Client: My target is bacterial thioredoxin, a small redox protein: MSQTVAVTDSDFEEKVIKSKDPVLVDFWAPWCAPCMSVAPTLDELSNEYSGKVLIAKMNVDENANIPVNYGVRSIPYMALFKDGQIVDSIVGAVPKDQLVKMLDKTIAS
My starting design is a 90-residue minibinder: SPKKLYEVQFIQDEGNPDSSVVNKLMEAFLNLEGYQYEAFKEDGKLHYEIKAKMDEEEVEEFEELLEELKEEYGLSDEELSLDEIEIEDQ

Modelled complex:
């Protein structure tokens, strides 16, 4: 079962910025084929990193403010937040091992 | 042979998207080194950009695939293209 969490403009502060765990935020949209291609990988990671990294998803068609604030243009855009700050990001669907490297680096730091 | 960075660009109308071309491109690039696949909307079009490292043989194979797709789906060079791009410094 996936443990990804939907976030919106209204709850981003509470669920992402104030989170005690690092949060990987996936900015996506239903029309985005590469977003769909990486979604199963994010589902796997949500279980593998349960209790270590929260995987959050924000639909940019339904939420305009946060994506604009972070300059999101191309999707998927996956930004890793730690202590309320972006510490790493990936634009585009990439192989799972690249996401694993990013998450592991952040957990170890 | 050394690999260089290439970009495949595919553009289709957002009002009636057909996933067939995108799926065929995805099947081909998933085995390439360092692939990166993204999308954005501009002027009523869906833009797909796929970057991957390819050697000369892989480039030739992709060029053949793109020609087959253009013929099968009636696509122009503007709608489906492959270009070498520069690798950014690390």
């Amino acid at each position: 079962m996936s443990q990804t969490v939907a976030v919106t403009d209204s709850d981003f502060e509470e669920k992402v910025i104030k989170s005690k765990d690092p949060v990987l935020v996936d900015f996506w949209a239903p029309w985005c084929a590469p977003c769909m291609s990486v979604a199963p990988t994010l589902d796997e990671l949500s279980n593998e990193y349960s209790g270590k990294v929260l995987i959050a998803k924000m639909n940019v068609d339904e939420n305009a403010n946060i994506p604009v604030n972070y300059g999101v243009r191309s999707i998927p855009y996956m930004a890793l937040f730690k202590d309320g700050q972006i510490v790493d990001s990936i634009v585009g669907a990439v192989p799972k091992d690249q996401l694993v490297k990013m998450l592991d680096k952040t957990i170890a730091s | 042979s050394p690999k260089k960075l290439y970009e495949v660009q595919f553009i289709q109308d957002e009002g009636n998207p057909d996933s067939s071309v995108v799926n065929k491109l995805m099947e081909a690039f998933l085995n390439l080194e360092g692939y990166q696949y993204e999308a954005f909307k501009e002027d009523g079009k869906l833009h797909y950009e796929i970057k991957a490292k390819m050697d000369e043989e892989e480039v030739e194979e992709f060029e053949e695939l793109l020609e087959e797709l253009k013929e099968e789906y009636g696509l122009s060079d503007e709608e489906l293209s492959l270009d070498e791009i520069e690798i950014e410094d690390q």
Which site does it cover?

Consultant: A largely nonpolar patch made of the target's W31 to P34, R73 to P76 and V91 to P95. The binder's second strand lies across it, with backbone hydrogen bonds from Y37 to target A93 and from A39 to target I75. Every structure and binding effect we discuss is a computed prediction, not a measurement.

Client: What does E38F+F40S+K41R+L46A do?

Consultant: It ranks about the same, so the starting design stays. Binder F38 gives up a hydrogen bond to target S74 but reaches V91, while S40 only grazes R73, which F40 rested against. Binder R41 and A46 still touch target W31, and R41 adds a salt bridge to D61. Gains and losses may cancel.

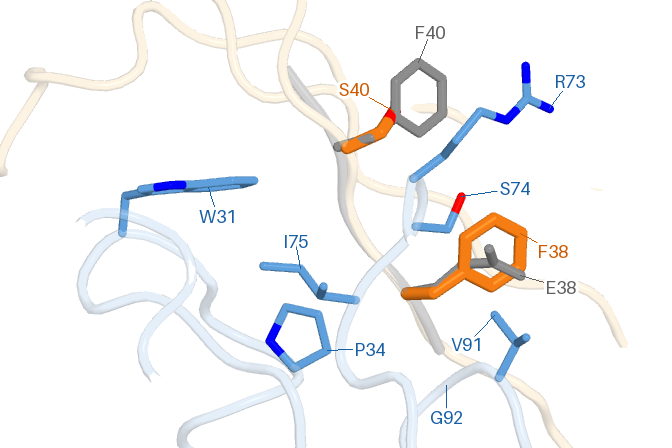
E38F and F40S near target R73, S74 and V91, with old side chains gray, new ones orange and target residues blue. Each close-up shows one of several predicted models, with close polar atoms joined by dashes; the text follows the consensus of the predictions, so the two can differ.

Client: And A39R, in the second strand?

Consultant: Predicted affinity falls sharply, and the swap is dropped. The binder no longer has a reliable placement. Its A39 sits against target P34 where the backbones pair, which probably leaves no room for a long, charged side chain.

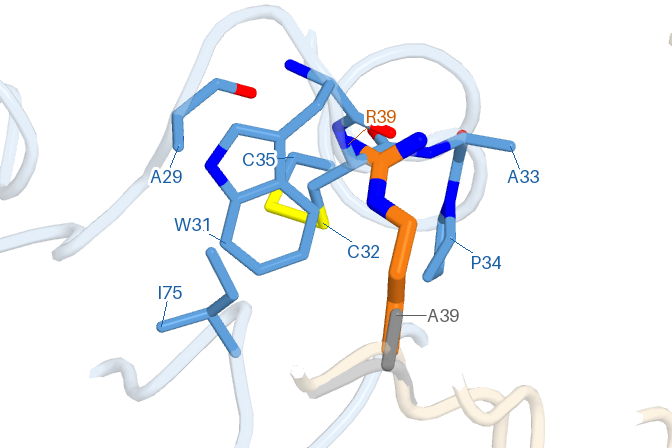
A39R laid onto the earlier design's pose, near target W31, C32, P34 and I75.

Client: How does Q36E fare?

Consultant: It ranks far worse and is discarded. Binder Q36 lies against target V91 and V94 and hydrogen-bonds to the V91 backbone; with glutamate, no dependable complex emerges. Glutamate is nearly the same shape, so the likely causes are the lost amide donor and a charge beside two valines.

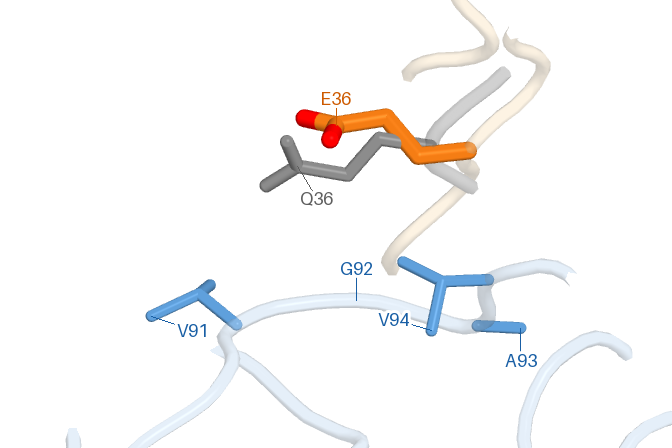
Q36E beside target V91, G92, A93 and V94.

Client: What about L46Y, in the third strand?

Consultant: Computed binding goes down, so leucine stays. Either side chain touches target W31. Elsewhere, binder Y48 gains a hydrogen bond to the W31 backbone and Q36 loses its packing with target V91. Step one shows both shifts without a penalty, so the contacts leave this drop unexplained.

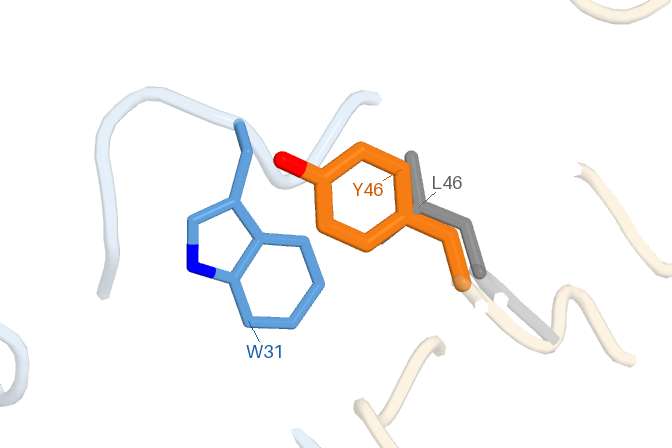
L46Y next to target W31.

Client: What happens with Y37F?

Consultant: The modelled interface improves greatly, making this the best design so far. The ring loses contact with target A33 but keeps P34 and the backbone bond to A93. Binder V22 now meets target A33, Y35 reaches A93, and E38 reaches V91. Removing the hydroxyl plausibly lets the binder settle closer on a nonpolar surface.

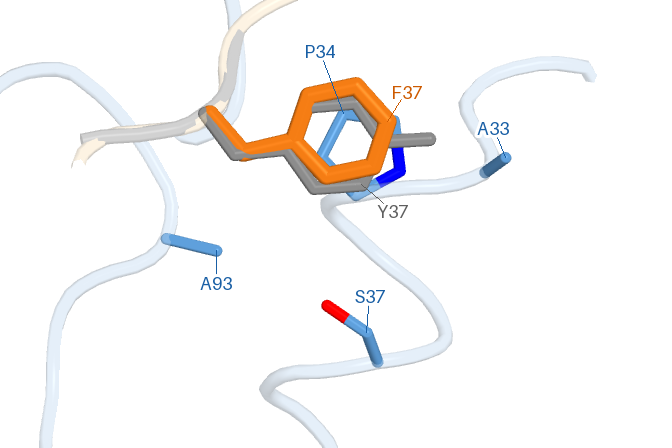
Y37F among target A33, P34, S37 and A93.

Client: And F37M, at that same position?

Consultant: Predicted affinity rises, and methionine is carried forward. It keeps the P34 contact and the backbone bond while also nestling against target A93, and binder M26 gains contact with target P34. A flexible nonpolar chain seems to fit here better than either rigid ring.

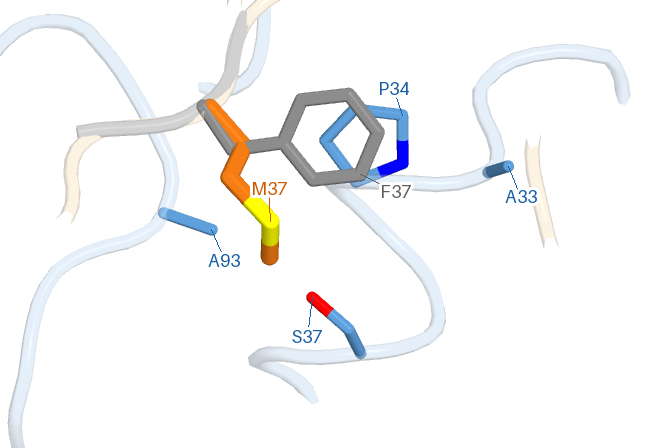
F37M among target A33, P34, S37 and A93.

Client: What is the effect of E38V?

Consultant: It is predicted to be harmless, with no gain, so it is not adopted. Valine touches target S74 and V91 as glutamate does, but cannot hydrogen-bond to S74. Binder A39 picks up target C32. That hydrogen bond appears dispensable.

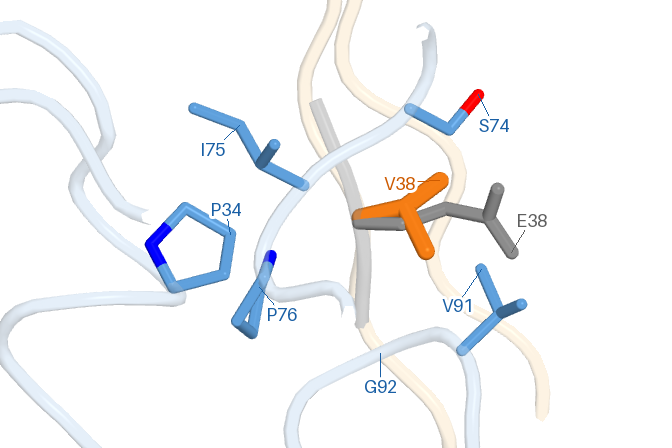
E38V near target S74, I75, P76 and V91.

Client: How about E7K+Y35W+E38V+L82I?

Consultant: Computed binding holds level, and the best design so far stands. Binder positions 7 and 82 make no lasting target contact, before or after. W35 covers target A93, V94 and P95 just as tyrosine does, suggesting another large aromatic is tolerated. V38 behaves as before, and binder M37 loses its packing with target A93.

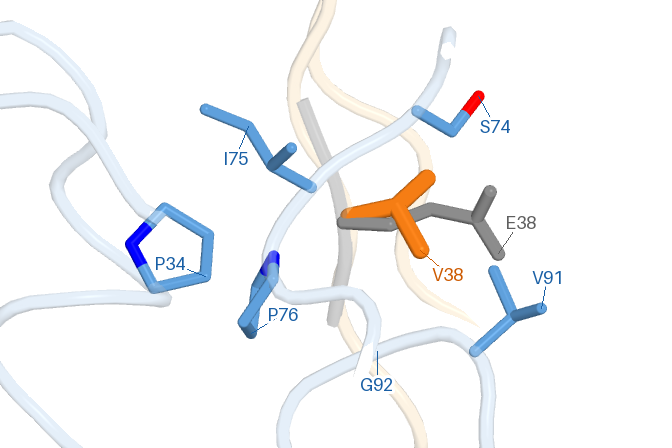
E38V, one of this step's swaps, near target S74 and V91.

Client: What comes of Y35L+Q36W+M37L+F40I?

Consultant: The modelled interface deteriorates severely, and nothing is kept. No trustworthy binding position remains. The swaps replace three consecutive binder residues that meet the target between V91 and P95, plus the one against R73. Losing the Q36 amide is a suspect, given Q36E, but the four cannot be separated.

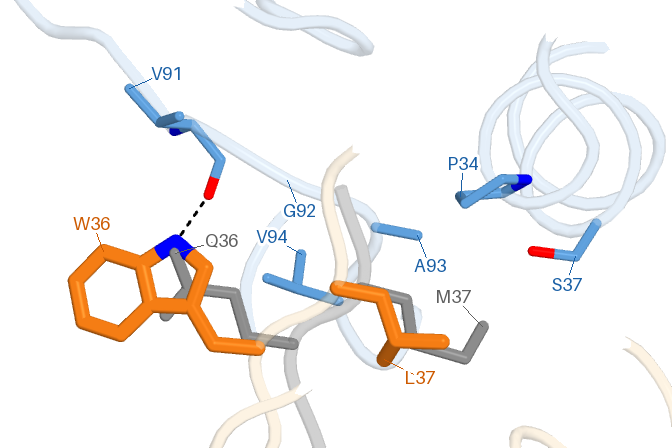
M37L and Q36W near target P34, V91, A93 and V94.

Client: And A39I?

Consultant: That is predicted to be very harmful, so alanine stays. Isoleucine keeps the backbone bond to target I75 and touches more, adding W31, C32 and I75 to P34. More contact need not mean a better fit: with both isoleucine and arginine faring badly, this spot probably has space only for something small.

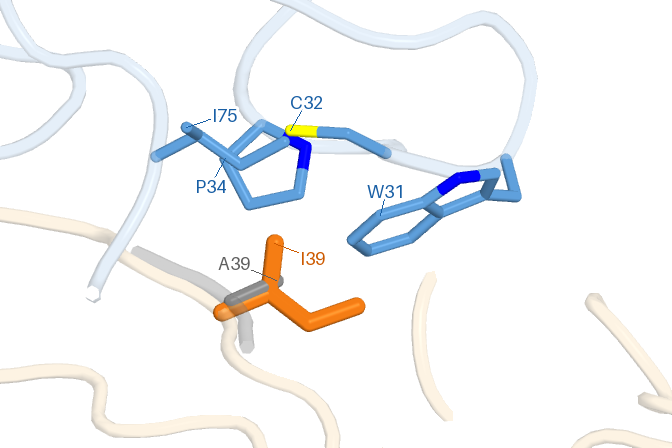
A39I amid target W31, C32, P34 and I75.

Client: What does L30E do, in the first helix?

Consultant: Predicted affinity is essentially unchanged, and the swap is left out. Leucine has no stable target contact, and glutamate merely brushes target S37, while binder Q36 regains packing with target V91. The position seems peripheral enough to accept a charge.

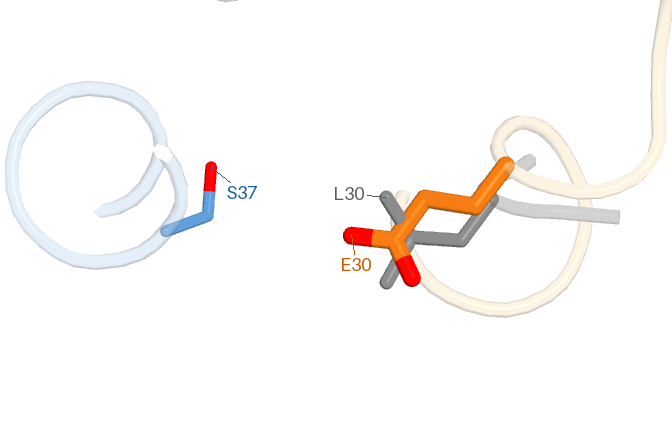
L30E near target S37.

Client: How does K4R+V22I+M26I+E38V fare?

Consultant: It ranks better and becomes the best design so far, with all four swaps. Binder R4, like the lysine, stays clear of the target. In the helix, I22 keeps target A33, and I26 keeps A33 and P34. V38 again gives up the S74 hydrogen bond, and binder A39 gains target C32. Since E38V alone is neutral, a snugger fit from the isoleucines is plausible, but neither is tested alone, and their partners do not change.

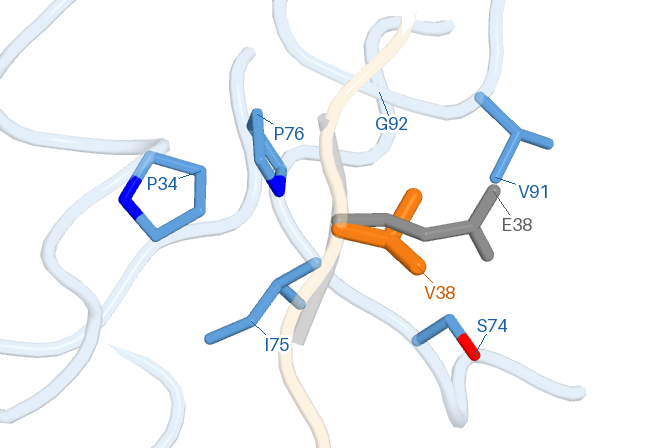
E38V, one of this step's swaps, beside target S74, P76 and V91.

Client: What about Y35M, in the loop?

Consultant: Computed binding goes down, and tyrosine is retained. Methionine still meets target V94 and P95 but loses A93. A broad ring, whether tyrosine or tryptophan, seems to span all three more readily than a slim chain.

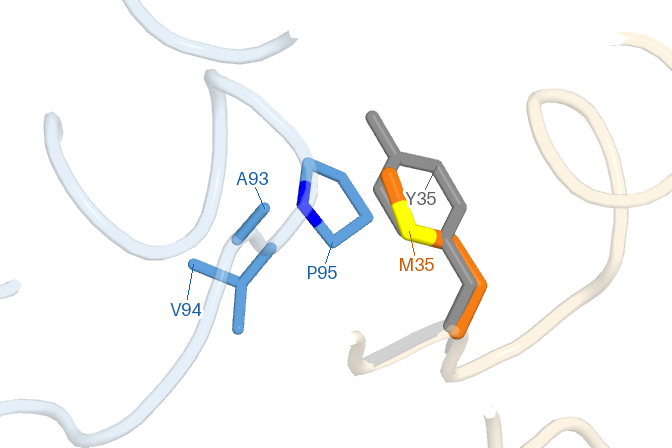
Y35M against target A93, V94 and P95.

Client: And Y35F+M37F+K41S+Y48F?

Consultant: Predicted affinity falls steeply, so the set is rejected. Binder F35 only skims target A93, V94 and P95. F37 and F48 both gain target A33, while binder I22 and I26 lose their contacts with it, and I26 also loses P34. S41 still touches target W31. The rings may be displacing the helix, though no single swap can be blamed.

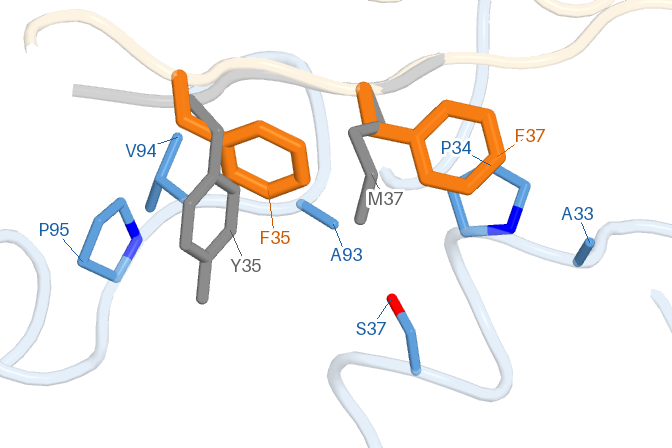
M37F and Y35F near target A33, P34, A93, V94 and P95.

Client: What happens with I26V+Y35R+M37F+E42D?

Consultant: This ranks far worse and is set aside. Binder V26 leaves target A33 and P34 and just brushes S37. R35 retains only target P95, and F37 loses its packing with A93, though the backbone bond survives. Binder position 42 is off the interface either way. Thinner nonpolar coverage at several places probably adds up.

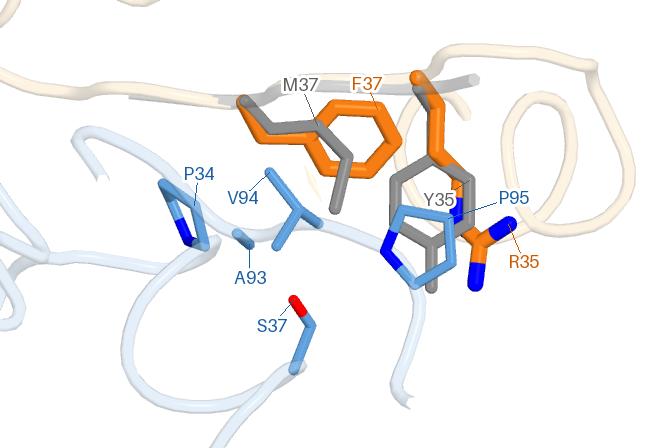
M37F and Y35R near target P34, A93, V94 and P95.

Client: How does A28E fare?

Consultant: The modelled interface neither improves nor deteriorates appreciably, so alanine remains. Neither residue at this binder helix position has a persistent target contact, which likely explains the indifference.

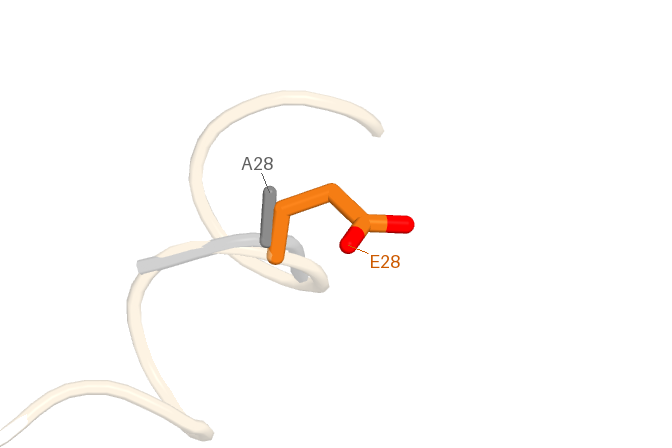
A28E, with no target residue close enough to be drawn.

Client: Which design is best overall?

Consultant: The one from step twelve, carrying K4R+V22I+M26I+Y37M+E38V. It ranks far better than the start, and its interface is predicted with confidence.
Its sequence is: SPKRLYEVQFIQDEGNPDSSVINKLIEAFLNLEGYQMVAFKEDGKLHYEIKAKMDEEEVEEFEELLEELKEEYGLSDEELSLDEIEIEDQ

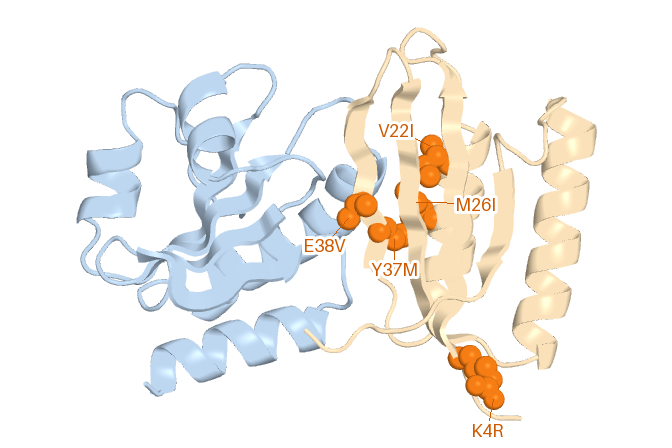
The final complex, with the target pale blue, the binder pale orange and side chains that differ from the start as orange spheres.

Client: So what does this target want from a binder?

Consultant: The predictions favor a strand that pairs with the backbone of target A93 and I75, through binder positions 37 and 39. Position 37 does best with a nonpolar side chain against target P34, methionine ahead of phenylalanine and tyrosine well behind. Position 39 favors small alanine, and 36 favors glutamine, bonded to the target's V91 backbone.

Around that core, they favor tyrosine at binder 35 over target A93 to P95, with tryptophan apparently tolerated, and nonpolar helix residues at 22 and 26 against target A33 and P34. Binder K41 and L46 flank target W31, and Y48 meets P34. Position 38 is permissive, as are 28 and 30.

Avoid bulk at binder 39, glutamate at 36, methionine at 35 and tyrosine at 46. Judge a swap by its fit, since added contacts can accompany a steep fall in predicted affinity.